Researcher: The target is an IclR family transcriptional regulator from Geodermatophilaceae.

Target sequence: MDAADKALQLVVLLQTTESVSVSEAAAHLDVARSTAHRLLATLRHREFAVQSGDRRYRAGPALRRTVARPRSTSALVELAAPLLRRLRDEVDETVHLVVLDGAEVVFLHSEESRQPLRIGSRAGARLPARHASGGKVLLAALEPAEVDARLGGELTATELAALHEQLAGVRAAGYGLNQGDTEPGISAIGVPVLDDHGVAIAAVSVSVPAMRLPRARLPELTGALRRCAADLTSLAG

Starting minibinder: MEIKELTAEEVLELVEKYKDEWEFFFPFNLSENLSEEIKEAIEKGKYVMVGPGNSYAVFKHKGRPLVARRKK

A model of the two together, with the target as the first chain:
Amino acid sequence: MDAADKALQLVVLLQTTESVSVSEAAAHLDVARSTAHRLLATLRHREFAVQSGDRRYRAGPALRRTVARPRSTSALVELAAPLLRRLRDEVDETVHLVVLDGAEVVFLHSEESRQPLRIGSRAGARLPARHASGGKVLLAALEPAEVDARLGGELTATELAALHEQLAGVRAAGYGLNQGDTEPGISAIGVPVLDDHGVAIAAVSVSVPAMRLPRARLPELTGALRRCAADLTSLAG
Amino acid sequence: MEIKELTAEEVLELVEKYKDEWEFFFPFNLSENLSEEIKEAIEKGKYVMVGPGNSYAVFKHKGRPLVARRKK
């Protein structure tokens, strides 16, 4: 209660200050120095604080693992790129990170397959979200009213109703599939990347020449995509 | 000199025959240095060797450009 509140205030102090002494912590919390020492010792025991050679306390590994979720696209790409390289190596198909921007997806990053025949990088490209596998999962994660706000001016009422039916299928399946909606001869699968609150912040996808995507491959590719997405959630998280 | 429309089987055969020296890809955004030459080849309906030292060839599959690039 009061001690728990003081410990949390100290966690906040460690996140907002480069380092603190025991005396500084005591002054900040309005407690005796011995009380601040015990609180810092508790945080040190749980690795929320570390003590430096100058005897000051800094945020420890446990606190640093609680990284603020990146909101900029460049920060997201920095976290995702190594994971996408591993995914590309695992499935040996071209893979992408995409985000939603209005009614479109933006391809933020691609890692190309090493195969002699491959889909080229799409980094920097934009597509209508409703035609992209990653876009479909991102739209499916929105409230229906938000989908309407983004797309209602571009689609007839009949087209919008069909989109909502398609998005319901995407939610039930847990992945989006694009088979010729935009690119004849190329197929793509996308899965959402969620934050700690279950909000879709991005999607990861794979693009495959259609001749290499028989239906029997779908479980393998969706599984690999889901693992990559989960790893990105953990890092961004 | 027409850009040949390849079936899936023809694409796979072409790739298997030349994969040691050539790589094949379906571009989305071509580099500015290549896009104008490749765009012209597609518009003219010609199979062309383009770029420095004829290091690129253009085909079609399902109406899309398929680009072959000589490995470095």
């Amino acid at each position: 209660m009061d001690a728990a509140d003081k410990a949390l205030q100290l966690v906040v102090l460690l996140q907002t200050t480069e380092s603190v002494s025991v005396s500084e912590a005591a002054a900040h919390l309005d407690v005796a120095r011995s009380t601040a020492h015990r609180l810092l010792a508790t945080l040190r025991h749980r690795e929320f604080a570390v003590q430096s050679g100058d005897r000051r306390y800094r945020a420890g590994p446990a606190l640093r693992r609680t990284v603020a979720r990146p909101r900029s696209t460049s920060a997201l790409v920095e976290l995702a790129a190594p994971l996408l390289r591993r995914l590309r190596d695992e499935v040996d198909e071209t893979v992408h990170l995409v985000v939603l921007d209005g009614a479109e997806v933006v391809f933020l990053h691609s890692e190309e397959s090493r195969q002699p025949l491959r889909i080229g990088s799409r980094a920097g490209a934009r597509l209508p979200a409703r035609h992209a596998s990653g876009g479909k999962v991102l739209l499916a994660a929105l409230e229906p009213a938000e989908v309407d706000a983004r797309l209602g001016g571009e689609l007839t009422a009949t087209e919008l109703a069909a989109l909502h039916e398609q998005l319901a299928g995407v939610r039930a399946a847990g992945y989006g599939l694009n088979q010729g909606d935009t690119e004849p001869g190329i197929s793509a699968i996308g899965v959402p990347v969620l934050d700690d609150h279950g909000v879709a912040i991005a999607a990861v996808s794979v693009s495959v020449p259609a001749m290499r995507l028989p239906r029997a491959r779908l479980p393998e590719l969706t599984g690999a995509l889901r693992r990559c997405a989960a790893d990105l959630t953990s890092l961004a998280g | 000199m027409e850009i040949k429309e390849l079936t899936a089987e023809e694409v796979l055969e072409l790739v298997e025959k030349y994969k040691d020296e050539w790589e094949f890809f379906f571009p989305f955004n071509l580099s500015e240095n290549l896009s104008e030459e490749i765009k012209e080849a597609i518009e003219k309906g010609k199979y062309v060797m383009v770029g420095p030292g004829n290091s690129y060839a253009v085909f079609k599959h399902k109406g899309r450009p398929l680009v072959a690039r000589r490995k470095k």

Modeller: All the complexes are computed models, and the binding outcomes are predicted from them rather than measured.

Researcher: The first round gives the binder glutamine in place of Phe24, lysine in place of Phe28 and arginine in place of Lys62. What happens?

Modeller: It ranks far lower than the start. Originally, Phe24 rests against target Leu117 and forms backbone hydrogen bonds with target Pro116 and Arg118. Phe28 meets target Arg122, Ala125 and Leu127, and Lys62 meets target Pro184. The variant cannot be placed reliably, but exchanging aromatic rings for polar groups plausibly costs nonpolar contact.

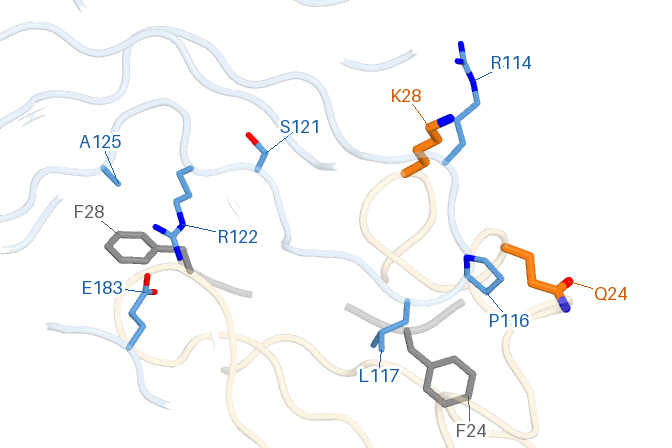
Glutamine in place of Phe24 and lysine in place of Phe28, overlaid on the earlier pose near target Leu117 and Arg122, with old side chains gray, new ones orange and target residues blue. Here and below, any dashes link polar atoms that lie close in one sampled model; the discussion ignores those that don't recur across predictions.

Researcher: Back on the starting binder, what about serine in place of both Glu23 and Phe28, with tyrosine in place of Arg64?

Modeller: The modelled interface deteriorates. Glu23's salt bridge to target Arg118 becomes a hydrogen bond, and Tyr64 loses the bridge to target Glu183. Ser28 hydrogen-bonds to the backbone of target Ser121 but no longer reaches target Ala125 or Leu127. The new bonds apparently cannot offset those losses.

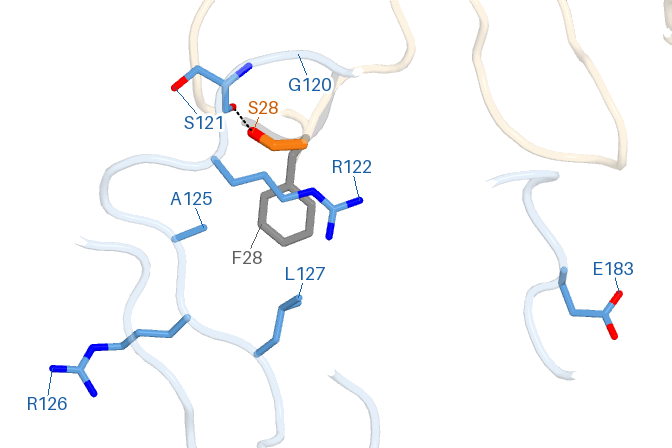
Serine in place of Phe28, near target Ser121, Arg122, Ala125 and Leu127.

Researcher: And threonine in place of Leu12, leucine in place of Phe26 and glutamine in place of Arg69?

Modeller: That is expected to reduce affinity. In the start, Leu12 touches target Met211, and Phe26 sits among target Leu117, Ile119, Ile186 and Pro209. Shrinking both may outweigh any relief of repulsion between binder Arg69 and target Arg118, though the new pose is too uncertain to tell.

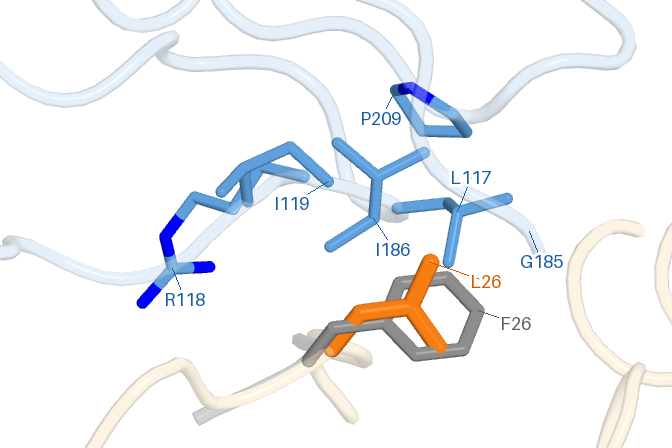
Leucine in place of Phe26, near target Leu117, Ile119, Ile186 and Pro209.

Researcher: How about leucine in place of Phe24, arginine in place of Lys62 and lysine in place of Arg64?

Modeller: This round ranks far lower, and no dependable pose emerges. Each substitution preserves charge or hydrophobicity, so shape may matter where the original residues meet target Leu117, Pro184 and Glu183.

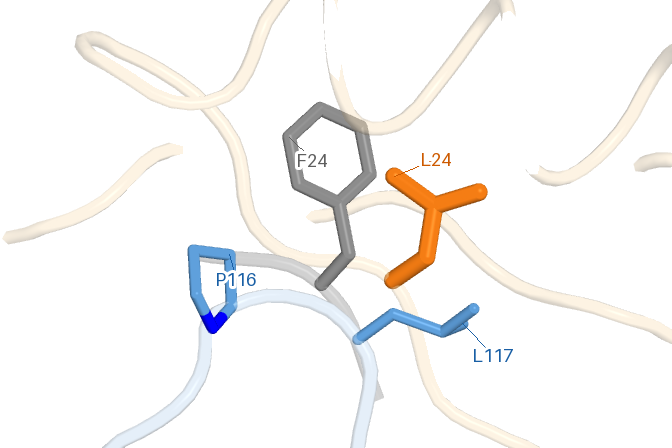
Leucine in place of Phe24, beside target Pro116 and Leu117.

Researcher: What comes of tryptophan in place of Phe26, valine in place of Lys62 and tyrosine in place of Arg64?

Modeller: The design ranks lower. Trp26 keeps the same hydrophobic neighbours and the backbone bonds to target Arg118 and Gly120, while Val62 still meets target Pro184. Tyr64 touches target Glu183 but gives up the salt bridge and the contact with target Ile186. That loss may contribute, as may tryptophan's bulk.

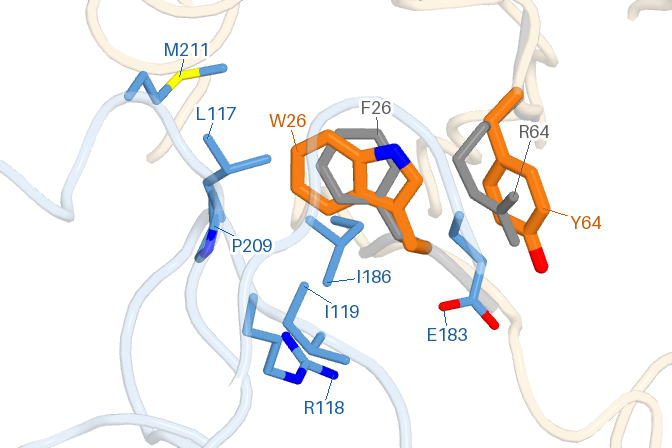
Tryptophan in place of Phe26 and tyrosine in place of Arg64, near target Ile119, Glu183 and Ile186.

Researcher: Suppose it has aspartate in place of Glu23, glutamate in place of Phe25 and histidine in place of Arg64?

Modeller: The ranking is essentially unchanged, so the start remains the current lead. Asp23 retains the salt bridge to target Arg118, and His64 touches target Glu183 and Ile186 without one. Position 25 trades target Arg118 for Gly120 and brings a like charge near target Glu112, while binder Arg69's unfavourable approach to target Arg118 disappears. Gains and losses may cancel.

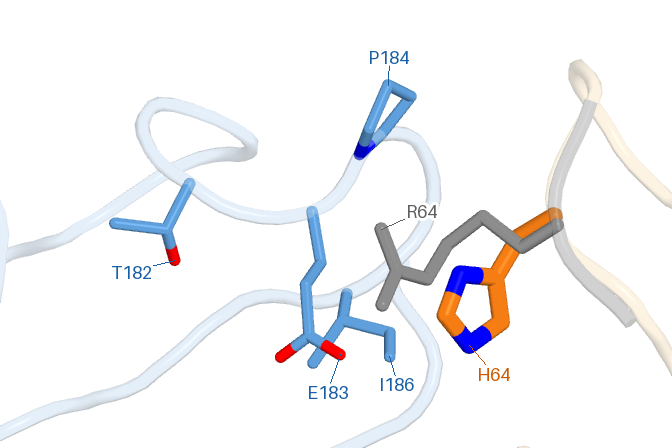
Histidine in place of Arg64, near target Glu183 and Ile186.

Researcher: What about serine in place of Glu32, phenylalanine in place of His61 and glutamine in place of Arg64?

Modeller: The modelled interface improves, making this the current lead. On the binder's second strand, Phe61 keeps histidine's contact with target Met211 and adds target Gly185. Gln64 forgoes the salt bridge and lies against target Glu183 and Pro184, and Phe26's backbone gains a hydrogen bond to target Arg122. Position 32 has no steady contact either way. A less polar ring plausibly suits the methionine, although its effect is not isolated.

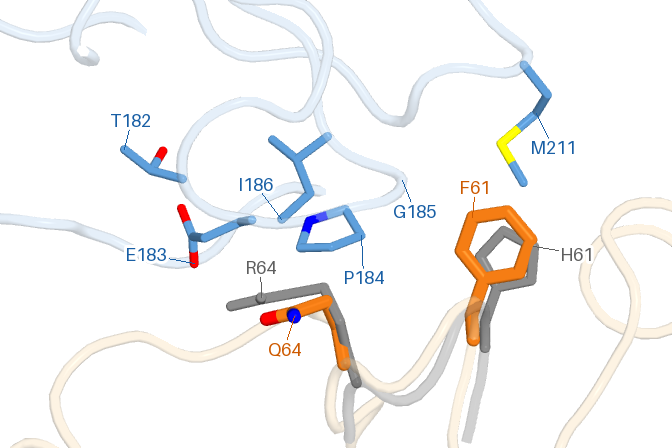
Glutamine in place of Arg64 and phenylalanine in place of His61, near target Glu183, Pro184, Gly185 and Met211.

Researcher: From there, what do tyrosine in place of Phe25, leucine in place of Asn29 and aspartate in place of Lys62 do?

Modeller: They are expected to reduce affinity. Tyr25 still meets target Arg118, but Leu29 loses a faint contact with target Ala125. Lys62 spans target Pro184 and Gly185, whereas the shorter Asp62 reaches only the proline, perhaps leaving that target loop less well covered.

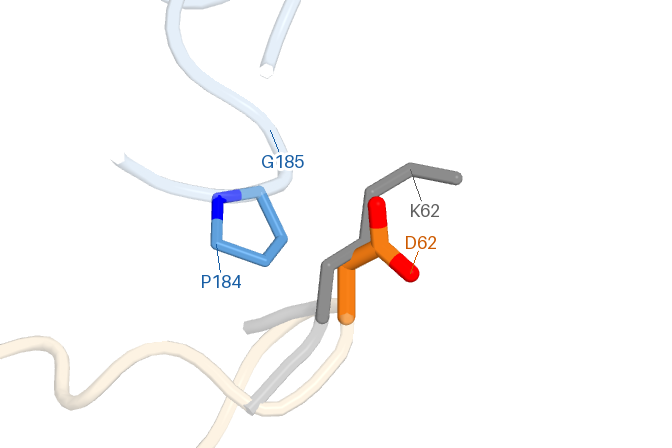
Aspartate in place of Lys62, beside target Pro184 and Gly185.

Researcher: And tryptophan in place of both Glu23 and Phe26, with methionine in place of Phe24?

Modeller: That ranks far below the current lead. All three lie on the binder's first strand, which pairs with the target's backbone. The salt bridge to target Arg118 is no longer possible, and the large rings may disturb the pairing, but there is no trustworthy pose to confirm it.

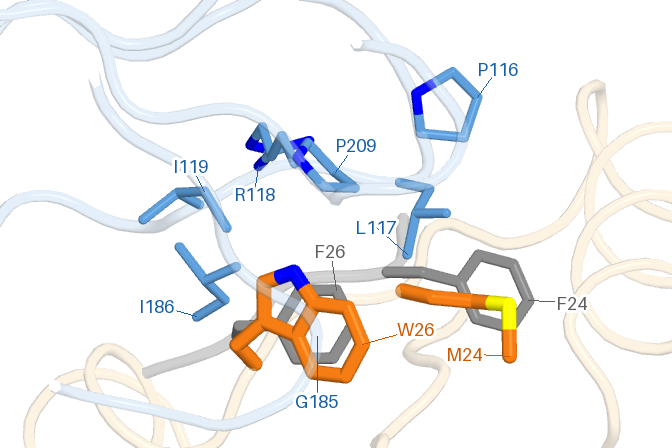
Tryptophan in place of Phe26 and methionine in place of Phe24, near target Leu117, Ile119 and Ile186.

Researcher: How does the binder fare with aspartate in place of Ala8, histidine in place of Tyr18 and asparagine in place of Phe28?

Modeller: Its modelled interface deteriorates. Asn28 keeps target Arg122 but loses target Ala125, Leu127 and Glu183. Binder helix positions 8, 11 and 12 all leave target Met211, possibly because aspartate suits that nonpolar neighbour poorly. Target Leu117 now meets binder Phe61 and Leu66 instead of Val11, suggesting a shifted fit. Position 18 stays out of steady contact.

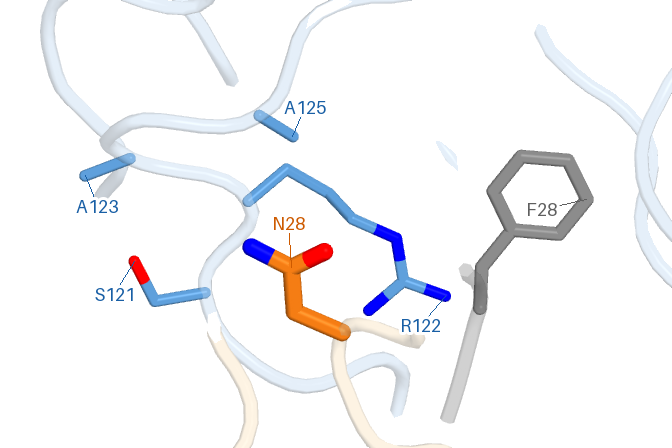
Asparagine in place of Phe28, with the old binder overlaid on the new pose, near target Arg122 and Ala125.

Researcher: What of tyrosine in place of Phe25, isoleucine in place of Phe61 and glutamate in place of Lys62?

Modeller: A large reduction in affinity is expected. Tyr25 stays against target Arg118, but Ile61 only grazes target Met211, which also loses binder Val11. Glu62 scarcely reaches target Pro184 and Gly185. Loosening across this patch is the likely explanation.

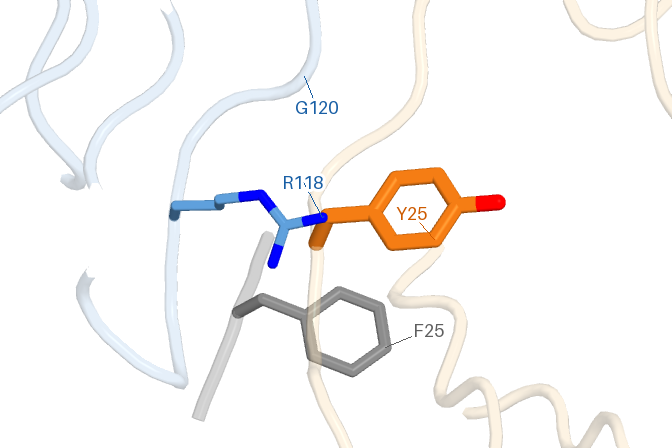
Tyrosine in place of Phe25, near target Arg118 and Gly120.

Researcher: And aspartate in place of both Glu23 and Asn29, with asparagine in place of Phe26?

Modeller: It ranks far lower, and its placement is unresolved. Asp23 also appears in the round with little change, so suspicion falls more on the others. A small polar asparagine seems a poor replacement for a ring among target Ile119, Ile186 and Pro209.

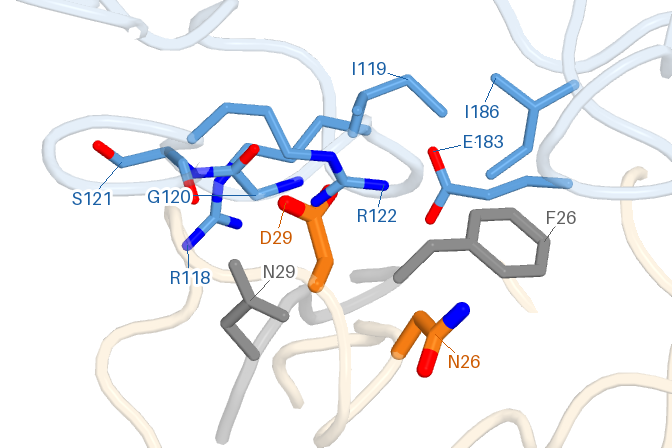
Asparagine in place of Phe26 and aspartate in place of Asn29, overlaid on the earlier pose near target Ile119, Arg122 and Ile186.

Researcher: What follows from tyrosine in place of Glu23, alanine in place of Tyr47 and leucine in place of Val50?

Modeller: This round ranks higher and becomes the current lead. Tyr23 exchanges the salt bridge for close contact with target Pro116 and Arg118, both reasonable partners for an aromatic face. Binder Arg69 no longer sits near target Arg118, though Phe26's backbone bond to target Arg122 is lost. Positions 47 and 50 have no steady contact before or after, but could contribute indirectly.

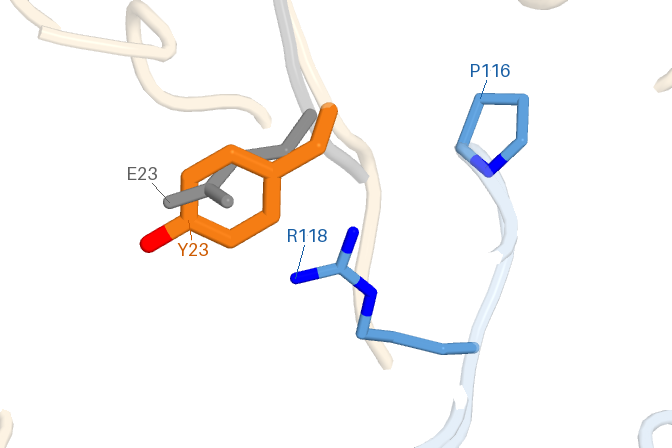
Tyrosine in place of Glu23, beside target Pro116 and Arg118.

Researcher: On that design, what about proline in place of both Leu30 and Val48, with phenylalanine in place of Tyr56?

Modeller: These substitutions are expected to enhance affinity, and they carry forward. None of these positions steadily touches the target in either design, so direct contacts do not explain the result. Phe26's backbone bond to target Arg122 returns. The prolines might stiffen the binder's loops, but that is conjecture.

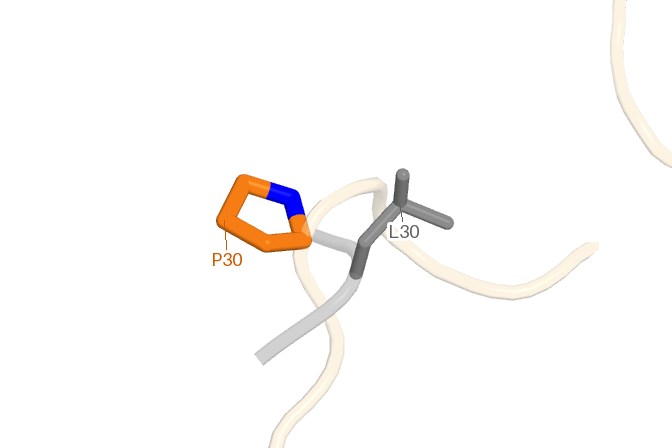
Proline in place of Leu30, with no target residue near enough to draw.

Researcher: How about tyrosine in place of Phe24, methionine in place of Phe61 and arginine in place of Gln64?

Modeller: The modelled interface deteriorates sharply. Tyr24 keeps phenylalanine's contacts, while Met61 retains target Met211 but loses target Gly185. Arg64 restores the salt bridge to target Glu183, yet brings positive charge near target Arg122. Phe26's bond to that arginine disappears, as does Val11's contact with target Met211. Several costs may be adding up.

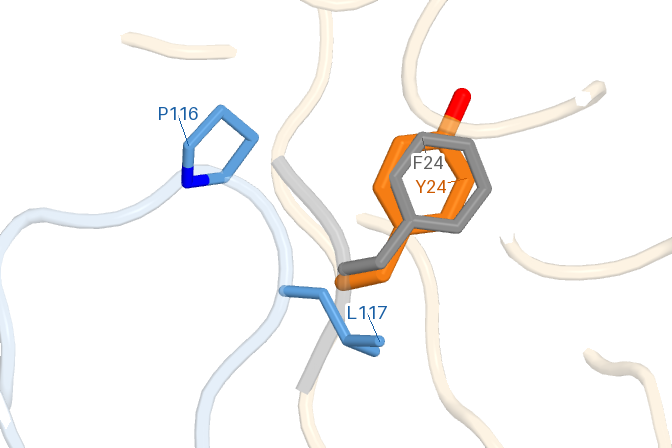
Tyrosine in place of Phe24, beside target Pro116 and Leu117.

Researcher: And glutamate in place of Leu12, isoleucine in place of Tyr23 and asparagine in place of Pro27?

Modeller: The variant ranks lower. Glu12 only brushes target Met211, and Ile23 keeps target Arg118 but loses target Pro116. Asn27 makes firmer contact with target Arg122, while Phe26 loses its bond there and Phe28 leaves target Arg122 and Ala125. Reduced nonpolar contact probably outweighs the gain.

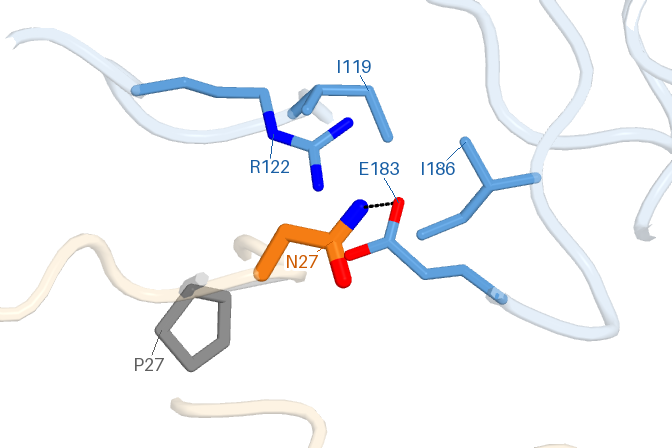
Asparagine in place of Pro27, near target Arg122 and Glu183.

Researcher: What happens with leucine in place of each of Phe26, Phe61 and Lys62?

Modeller: That is expected to reduce affinity. Leu26 preserves phenylalanine's contacts, but Leu61 only skims target Pro184 and Met211, and neither it nor Leu62 reaches target Gly185. This points more toward positions 61 and 62, without clearing position 26.

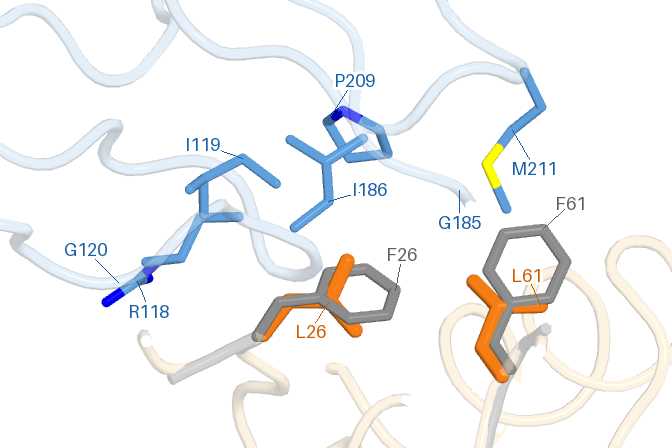
Leucine in place of Phe26 and Phe61, near target Ile119, Gly185, Ile186 and Met211.

Researcher: Which design is best overall?

Modeller: The one combining Ser32, Phe61 and Gln64 with Tyr23, Ala47 and Leu50, followed by Pro30, Pro48 and Phe56. It ranks far higher than the start, and its interface is predicted with confidence.

Final sequence: MEIKELTAEEVLELVEKYKDEWYFFFPFNPSSNLSEEIKEAIEKGKAPMLGPGNSFAVFKFKGQPLVARRKK

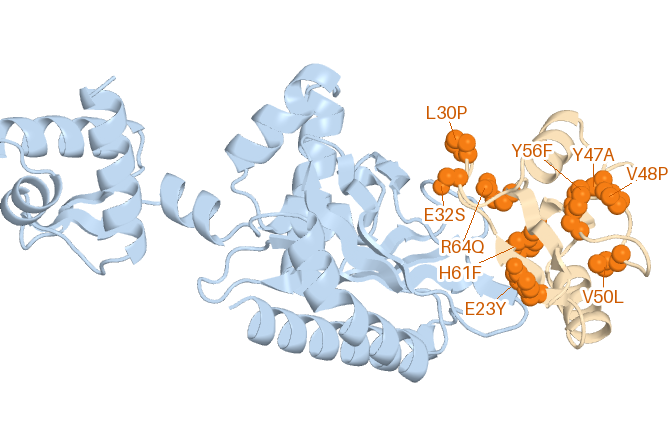
The whole final complex, with the target pale blue, the binder pale orange and side chains that differ from the start as orange spheres.

Researcher: So what does this target want from a binder?

Modeller: The predictions favor a strand whose backbone pairs with target Pro116, Arg118 and Gly120. Along it, they favor Phe24 against target Leu117, Phe26 among target Ile119, Ile186 and Pro209, and an aromatic Tyr23 against target Pro116 and Arg118. In the following loop, Phe28 covers target Arg122, Ala125 and Leu127.

Around target Met211, the preferred partners are nonpolar: binder Ala8, Val11, Leu12 and Phe61. The long side chain of Lys62 and a neutral Gln64 line the target loop from Glu183 to Gly185. Neither starting salt bridge appears essential.

Designs rank lower when they replace Phe24, Phe26 or Lys62, put polar residues at binder positions 8, 12 or 28, or remove the ring at 61. Because the substitutions come in groups, each preference is an inference, but together the predictions favor preserving the strand pairing and surrounding it with closely fitting aromatic and nonpolar side chains.